The binder covered a mixed surface on its target, an HNH nuclease domain-containing protein from Chloroflexota: hydrophobic side chains from a strand and a neighboring helix, bordered by arginines and exposed backbone groups. Every structure and binding effect described here was computed rather than measured.

Target sequence: MEPCDYHKDIHPVVNPETGQQEFQDCHHPLARKDGKVILSRHLMSVSLGRWLRSFEIVIYKDGNPQNLTIENLVLTTLGKLSHDPDHKAVILICPYCGEPFKVTLSHKNRRIYHNDSCRRLADRKFIIDPEELRQLVWEIPTTQIAALYGVSDKAVEKRCRALGIPKPPRGYWTRLDRIKGSPEEEA

The starting minibinder, two helices joined by an acidic loop: SQFEENFEATMKNVAEQARDYFRENGGDDDDDDDDDDDDDDLEDFLEVAREHLRPQFEELQREAS

Predicted structure:
């Protein structure tokens, strides 16, 4: 369907969080998962004669999202807004498939798998009896559990949360290491 | 100031439009709501976009006034 074929009446409502006018049409090409369409994106699409792509962004020149004149609307892209040749990326190795992949600097300590498919497959491989996991979280740190089962620390934490398994409090392993590290051998 | 208010409103609008992109193309599902990886991609983008957009927005504001 082309923008010129859109003939439905539009009844916009102002989004109080952003000030943007939005309308409900779950069948609209630009509809978000909740069925809402940002009116400025619709109007820009009509002006262009094609629907906007997901990487395209509409900006208001005067900063007033109530000003929907076409002269106030500026089309840009995620790439144009984020283009920075100095933007650093780090290389990680995916623990599931073994392939290297790039992550942004803010994600280097949080991203473990190179894509969602690998994360989901690794989670599927985390096969453990819930009662066994409930006992195991008090025997070894979750990082060691993750290593034993070949999954991420987050996968173990998600499984514990999903199953309602209580984890040791912060500092538990440090205190336990002191007890276990008591000299069995005096020197 | 009115410029800072307009700029922050603009960044909120950019963030809203970009959020759907990163959810769709960031590779994470809705069932990973307890994992904030999608929000981190968006936050990385917004941090860079804020730096790039501010001088452009200053120029656009002068044209509009």
């Amino acid at each position: 369907m082309e923008p010129c074929d859109y003939h439905k009446d539009i009844h916009p409502v102002v989004n109080p969080e952003t000030g943007q006018q939005e309308f409900q049409d779950c069948h609209h090409p630009l509809a978000r998962k909740d069925g809402k369409v940002i009116l400025s994106r619709h109007l820009m699409s009509v002006s262009l004669g094609r629907w906007l792509r997901s990487f395209e962004i509409v900006i208001y020149k005067d900063g007033n999202p109530q000003n929907l004149t076409i002269e106030n609307l500026v089309l840009t892209t995620l790439g144009k807004l984020s283009h920075d040749p100095d933007h650093k990326a780090v290389i990680l190795i995916c623990p599931y498939c073994g392939e290297p992949f790039k992550v942004t600097l803010s994600h280097k300590n949080r991203r473990i798998y190179h894509n969602d498919s690998c994360r989901r497959l690794a989670d599927r491989k985390f096969i453990i009896d819930p009662e066994e996991l409930r006992q195991l979280v008090w025997e070894i740190p979750t990082t060691q559990i993750a290593a034993l089962y070949g999954v991420s620390d987050k996968a173990v934490e998600k499984r514990c949360r999903a199953l309602g398994i209580p984890k040791p409090p912060r500092g538990y392993w440090t205190r336990l290491d002191r007890i276990k590290g008591s000299p069995e051998e005096e020197a | 100031s009115q410029f800072e208010e307009n700029f922050e409103a603009t960044m909120k609008n950019v963030a809203e439009q970009a959020r759907d992109y990163f959810r769709e193309n960031g590779g994470d599902d809705d069932d990973d709501d307890d994992d904030d990886d999608d929000d981190d991609d968006l936050e990385d983008f917004l941090e860079v976009a804020r730096e790039h957009l501010r001088p452009q927005f200053e120029e656009l504001q002068r044209e509009a006034s």

Each round mutated the best design so far, called the parent.

## Round 1: positions 48 and 64

V to T at position 48 and A to S at position 64 were predicted to be tolerated, without improving on the parent, which stayed. Threonine, similar in shape to valine, still rested against target S82, while the serine only grazed target K61.

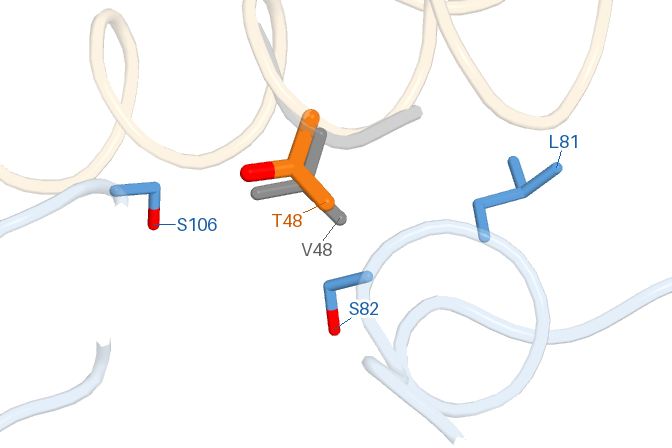
V to T at position 48 near target L81, S82 and S106, with the old side chain gray, the new one orange and target residues blue. These views use one predicted model apiece and draw its polar contacts as dashes; the text counts only contacts that most of the models share.

## Round 2: positions 37, 38 and 41

D to R at position 37, D to S at position 38 and D to Y at position 41 came out ahead in the prediction and were kept. The pose shifted, and only the tyrosine gained a steady partner, hydrogen bonding to target D116. Removing three charges from a very acidic stretch may also have helped.

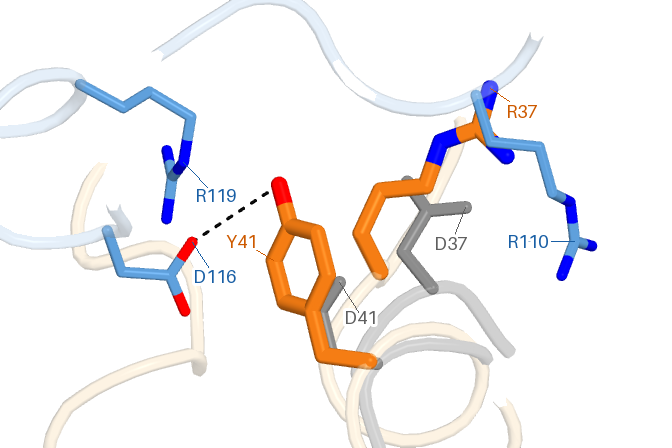
D to R at position 37 and D to Y at position 41, near target R110, D116 and R119.

## Round 3: position 17

Q to V at position 17 was expected to reduce affinity sharply and was dropped. Glutamine had hydrogen bonded to target R41 and the backbone of V58. Valine, short and nonpolar, kept only the contact with target I57, suggesting that packing alone was insufficient here.

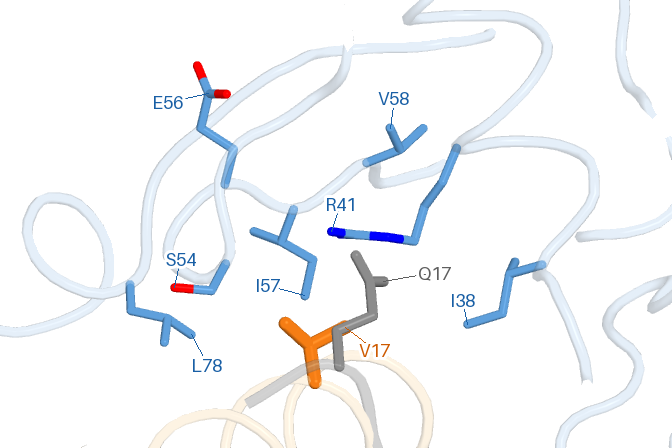
Q to V at position 17, near target R41, I57 and V58.

## Round 4: positions 13 and 25

With N to Y at position 13 and N to Q at position 25, the design was predicted to bind more weakly, so the parent stayed. Tyrosine left target Y60 and reached T18, I38 and I57, while position 25 remained peripheral. Binder Q17 lost its hydrogen bonds in the shifted pose, perhaps outweighing the added packing.

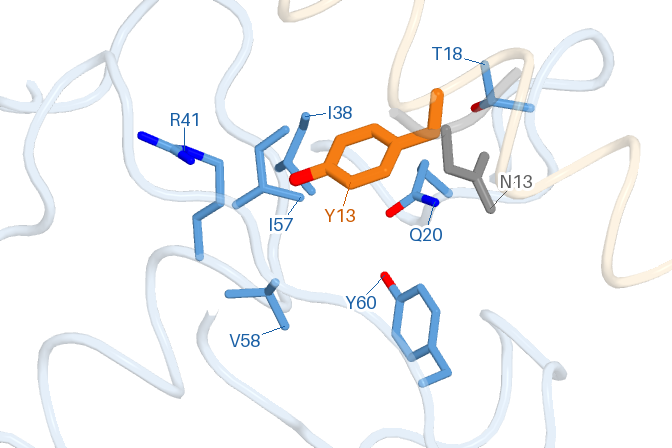
N to Y at position 13, among target T18, Q20, I38, I57 and Y60.

## Round 5: positions 16 and 26

E to A at position 16 and G to L at position 26 came out behind in the prediction and were discarded. Neither new residue engaged the target steadily. The likely cost was glutamate's salt bridge to target R32 and its hydrogen bonds to T18 and Q20.

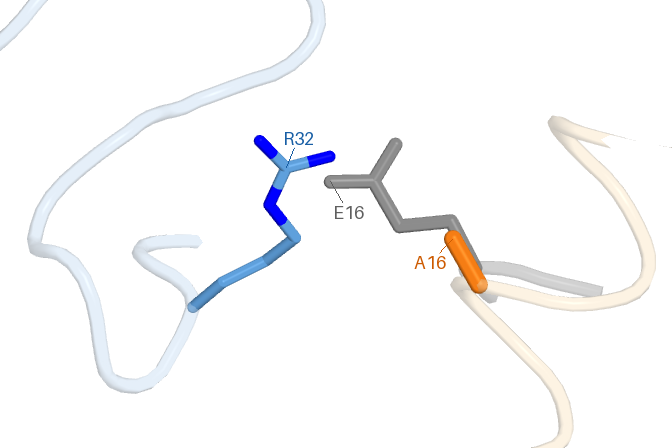
E to A at position 16, beside target R32.

## Round 6: position 60

L to Y at position 60 was expected to enhance affinity and entered the parent. Both side chains lay against target K61 and V74, but the broader ring may have covered them better. Binder L53 also gained contact with target I59.

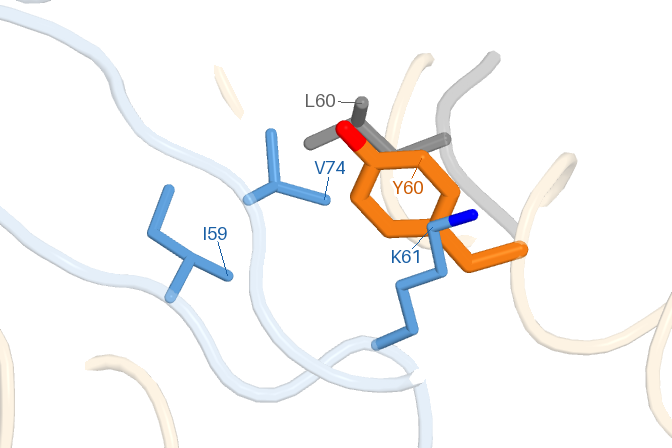
L to Y at position 60, near target I59, K61 and V74.

## Round 7: positions 48 and 52

V to Y at position 48 and H to N at position 52 were predicted to be advantageous together and were carried forward. Tyrosine extended beyond target S82 to D84 and T104, while the smaller asparagine preserved histidine's hydrogen bonds to the backbone of target L81 and H83. Wider coverage with those bonds intact could explain the gain.

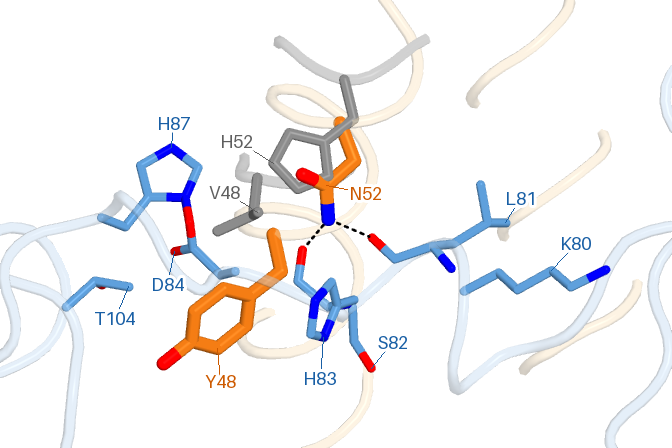
V to Y at position 48 and H to N at position 52, near target L81, S82, H83, D84 and T104.

## Round 8: positions 43 and 45

E to H at position 43 and F to L at position 45 were predicted to be severely damaging and were rejected. Position 43 only brushed target H107 either way. Leucine kept phenylalanine's contacts with target L78 and S82 but lost I57 and L81, probably leaving this hydrophobic patch underfilled.

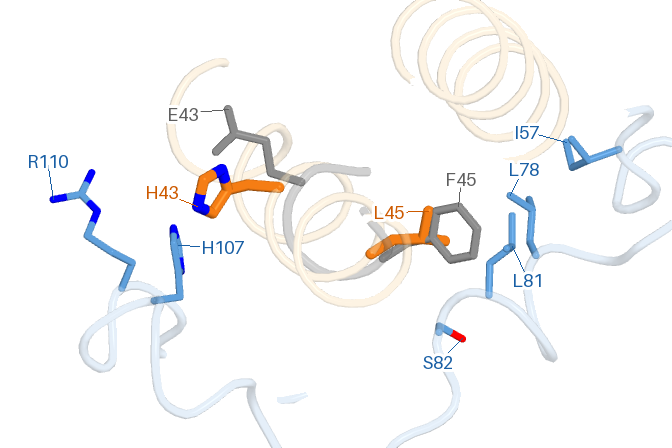
F to L at position 45 and E to H at position 43, near target I57, L78, L81 and H107.

## Round 9: position 25

N to H at position 25 came out level in the prediction, leaving the parent unchanged. Asparagine had only skimmed target S54 and histidine found no lasting partner, so little seemed to be at stake.

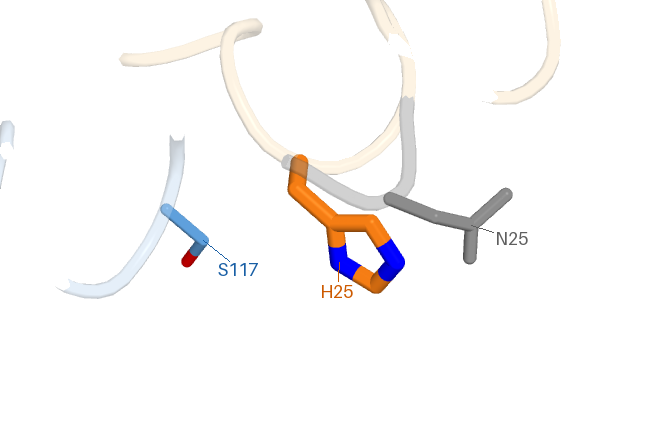
N to H at position 25, with target S117.

## Round 10: positions 16 and 49

The variant with E to Y at position 16 and A to M at position 49 was predicted to bind much more weakly and was set aside. Tyrosine traded the salt bridge with target R32 for contacts with E17. Methionine still touched target L81, but alanine's backbone hydrogen bond to it was gone. The pose shifted, and either mutation could have been responsible.

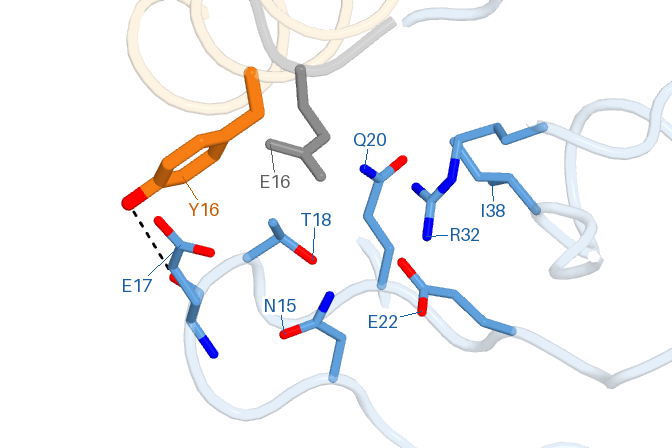
E to Y at position 16, near target E17, T18 and R32.

## Round 11: positions 21, 29 and 37

Y to A at position 21, D to N at position 29 and R to K at position 37 came out far behind in the prediction and were dropped. No reliable pose emerged, so the cause remained uncertain. In the parent, the tyrosine had covered target S54, F55 and L78, the aspartate had paired with R124, and the arginine had leaned on R119.

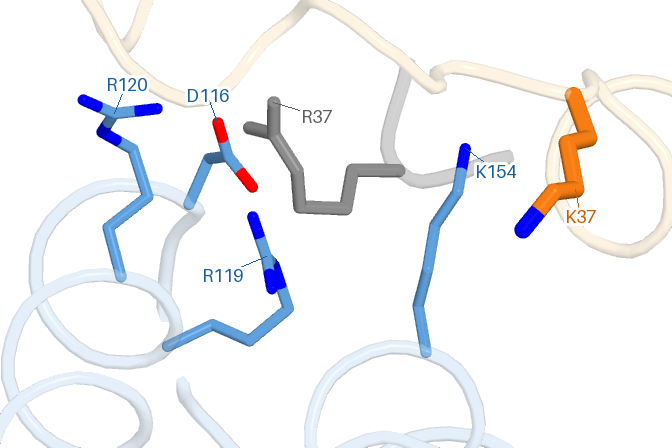
R to K at position 37, overlaid on the parent's pose near target D116, R119 and R120.

## Round 12: position 17

Q to E at position 17 was predicted to be highly damaging and was not kept. Glutamate formed a salt bridge with target R41 but lost the hydrogen bond to the backbone of V58. A carboxylate cannot donate a hydrogen bond as glutamine's amide does, and neither can valine, which may explain both results.

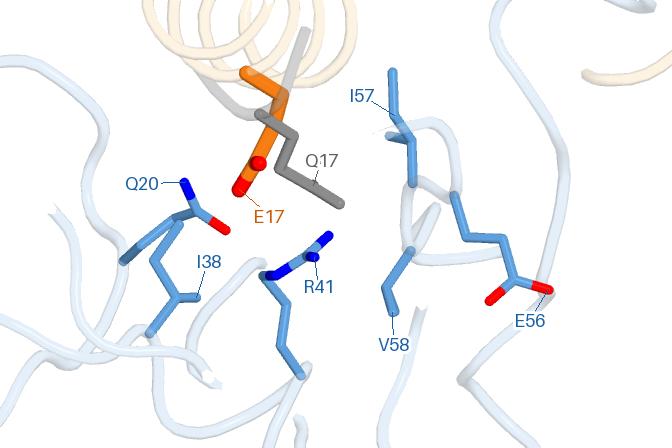
Q to E at position 17, near target R41, I57 and V58.

## Round 13: positions 16 and 64

E to D at position 16 and A to L at position 64 gave a new parent, predicted to bind more tightly. Aspartate kept the salt bridge to target R32 and added hydrogen bonds with Q20 and R32. Leucine reached target K61 and D62, where alanine had made no steady contact. Either or both could have contributed.

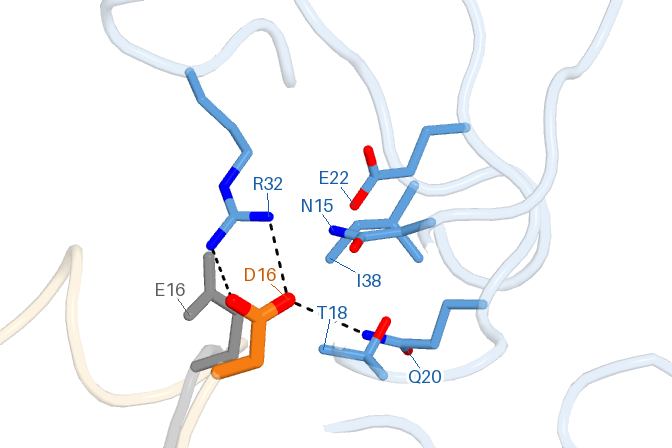
E to D at position 16, near target T18, Q20 and R32.

## Round 14: positions 44 and 60

D to E at position 44 and Y to I at position 60 were expected to reduce affinity and were discarded. Glutamate lost a hydrogen bond to target H107 but gained one to T104 and a salt bridge to R111. Isoleucine lost the ring's contact with target V74, possibly the greater effect.

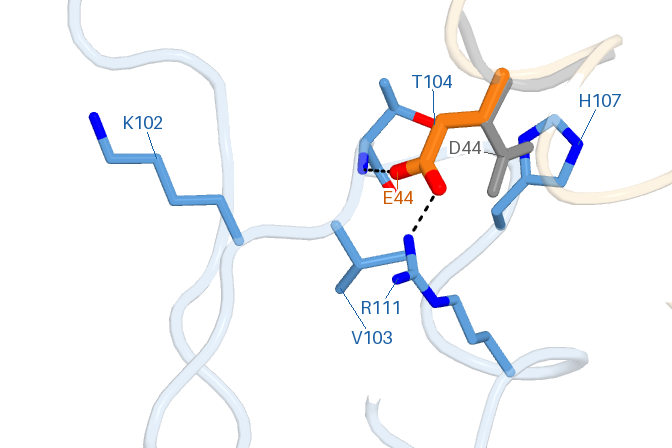
D to E at position 44, near target T104, H107 and R111.

## Round 15: positions 40 and 44

D to E at position 40 and D to S at position 44 were predicted to be tolerated, and the parent stayed. Position 40 remained marginal, while serine hydrogen bonded to target R110 instead of H107, apparently an even exchange.

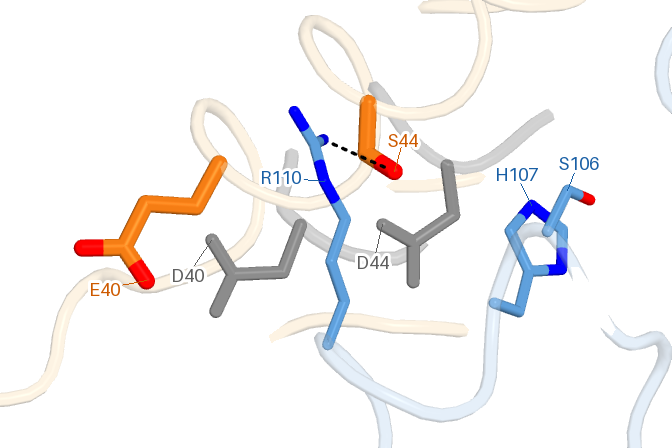
D to E at position 40 and D to S at position 44, near target S106, H107 and R110.

## Round 16: position 16

D to G at position 16 was expected to reduce affinity greatly and was rejected. Contacts with target T18, Q20 and R32 vanished, and glycine may also have loosened the helix. This single mutation supported the value of an acidic side chain here.

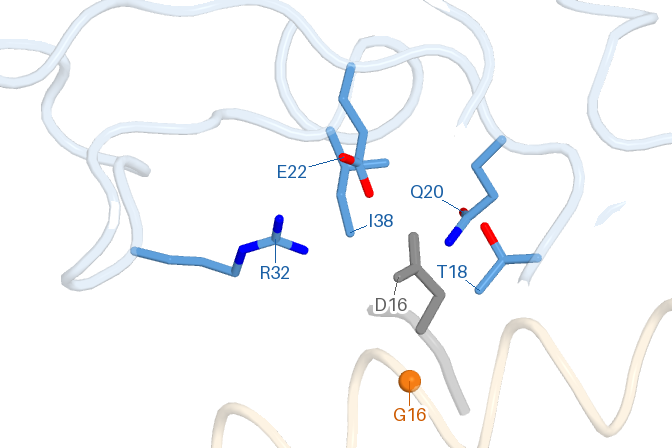
D to G at position 16, near target T18, Q20 and R32.

## Round 17: positions 22 and 31

F to M at position 22 and D to E at position 31 came out behind in the prediction and were dropped. Their own contacts explained little: only phenylalanine had touched the target, faintly, at L78. Contacts lost by binder D16, Q17 and F57 hinted at an indirect effect.

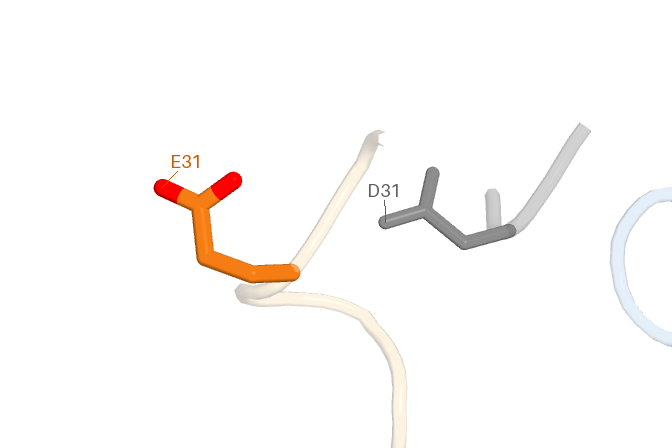
D to E at position 31, with no target residue near enough to draw.

## Round 18: positions 34 and 57

D to N at position 34 and F to M at position 57 left predicted affinity about the same, so the parent was retained. Asparagine lost contact with target K154, and methionine only brushed the region around G63. New packing by binder N6 and L53 may have compensated.

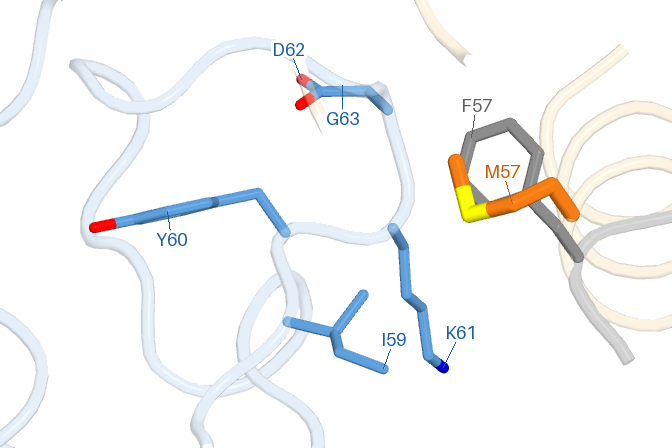
F to M at position 57, near target I59, Y60, K61 and G63.

## The final design

The design from round 13 was the best overall, predicted to bind far more tightly than the starting one. It carried the mutations of rounds 2, 6, 7 and 13.

Final sequence: SQFEENFEATMKNVADQARDYFRENGGDDDDDDDDDRSDDYLEDFLEYARENLRPQFEEYQRELS

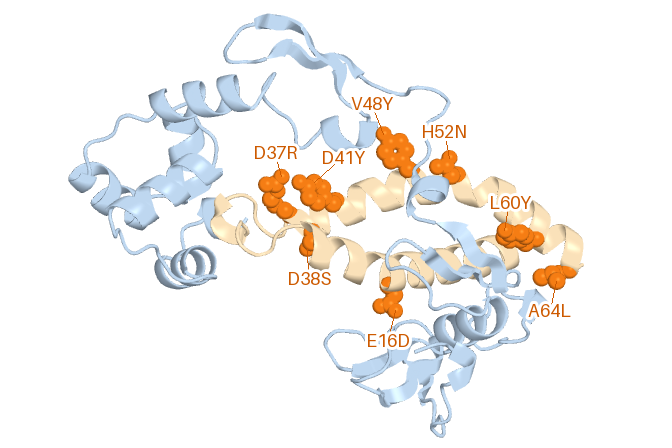
The final complex, with the target pale blue, the binder pale orange and side chains that differ from the start as orange spheres.

On the binder's first helix, the predictions favored precise polar partners: an acid at position 16 facing target R32, and glutamine at 17 bridging target R41 and the V58 backbone. Over the hydrophobic patch around target L78, they favored keeping binder Y21 and F45, although each was changed only alongside other mutations.

Further along the second helix, they favored tyrosine at position 60 against target K61 and V74. Tyrosines at 41 and 48, asparagine at 52 for backbone hydrogen bonds, and leucine at 64 each belonged to a favorable combination. Binder positions 25, 34, 40 and 57 accepted some variation. The changes to avoid, by these predictions, were removing the acid at 16, replacing the amide at 17 even for a salt bridge, and shrinking the aromatic side chains at 21, 45 and 60.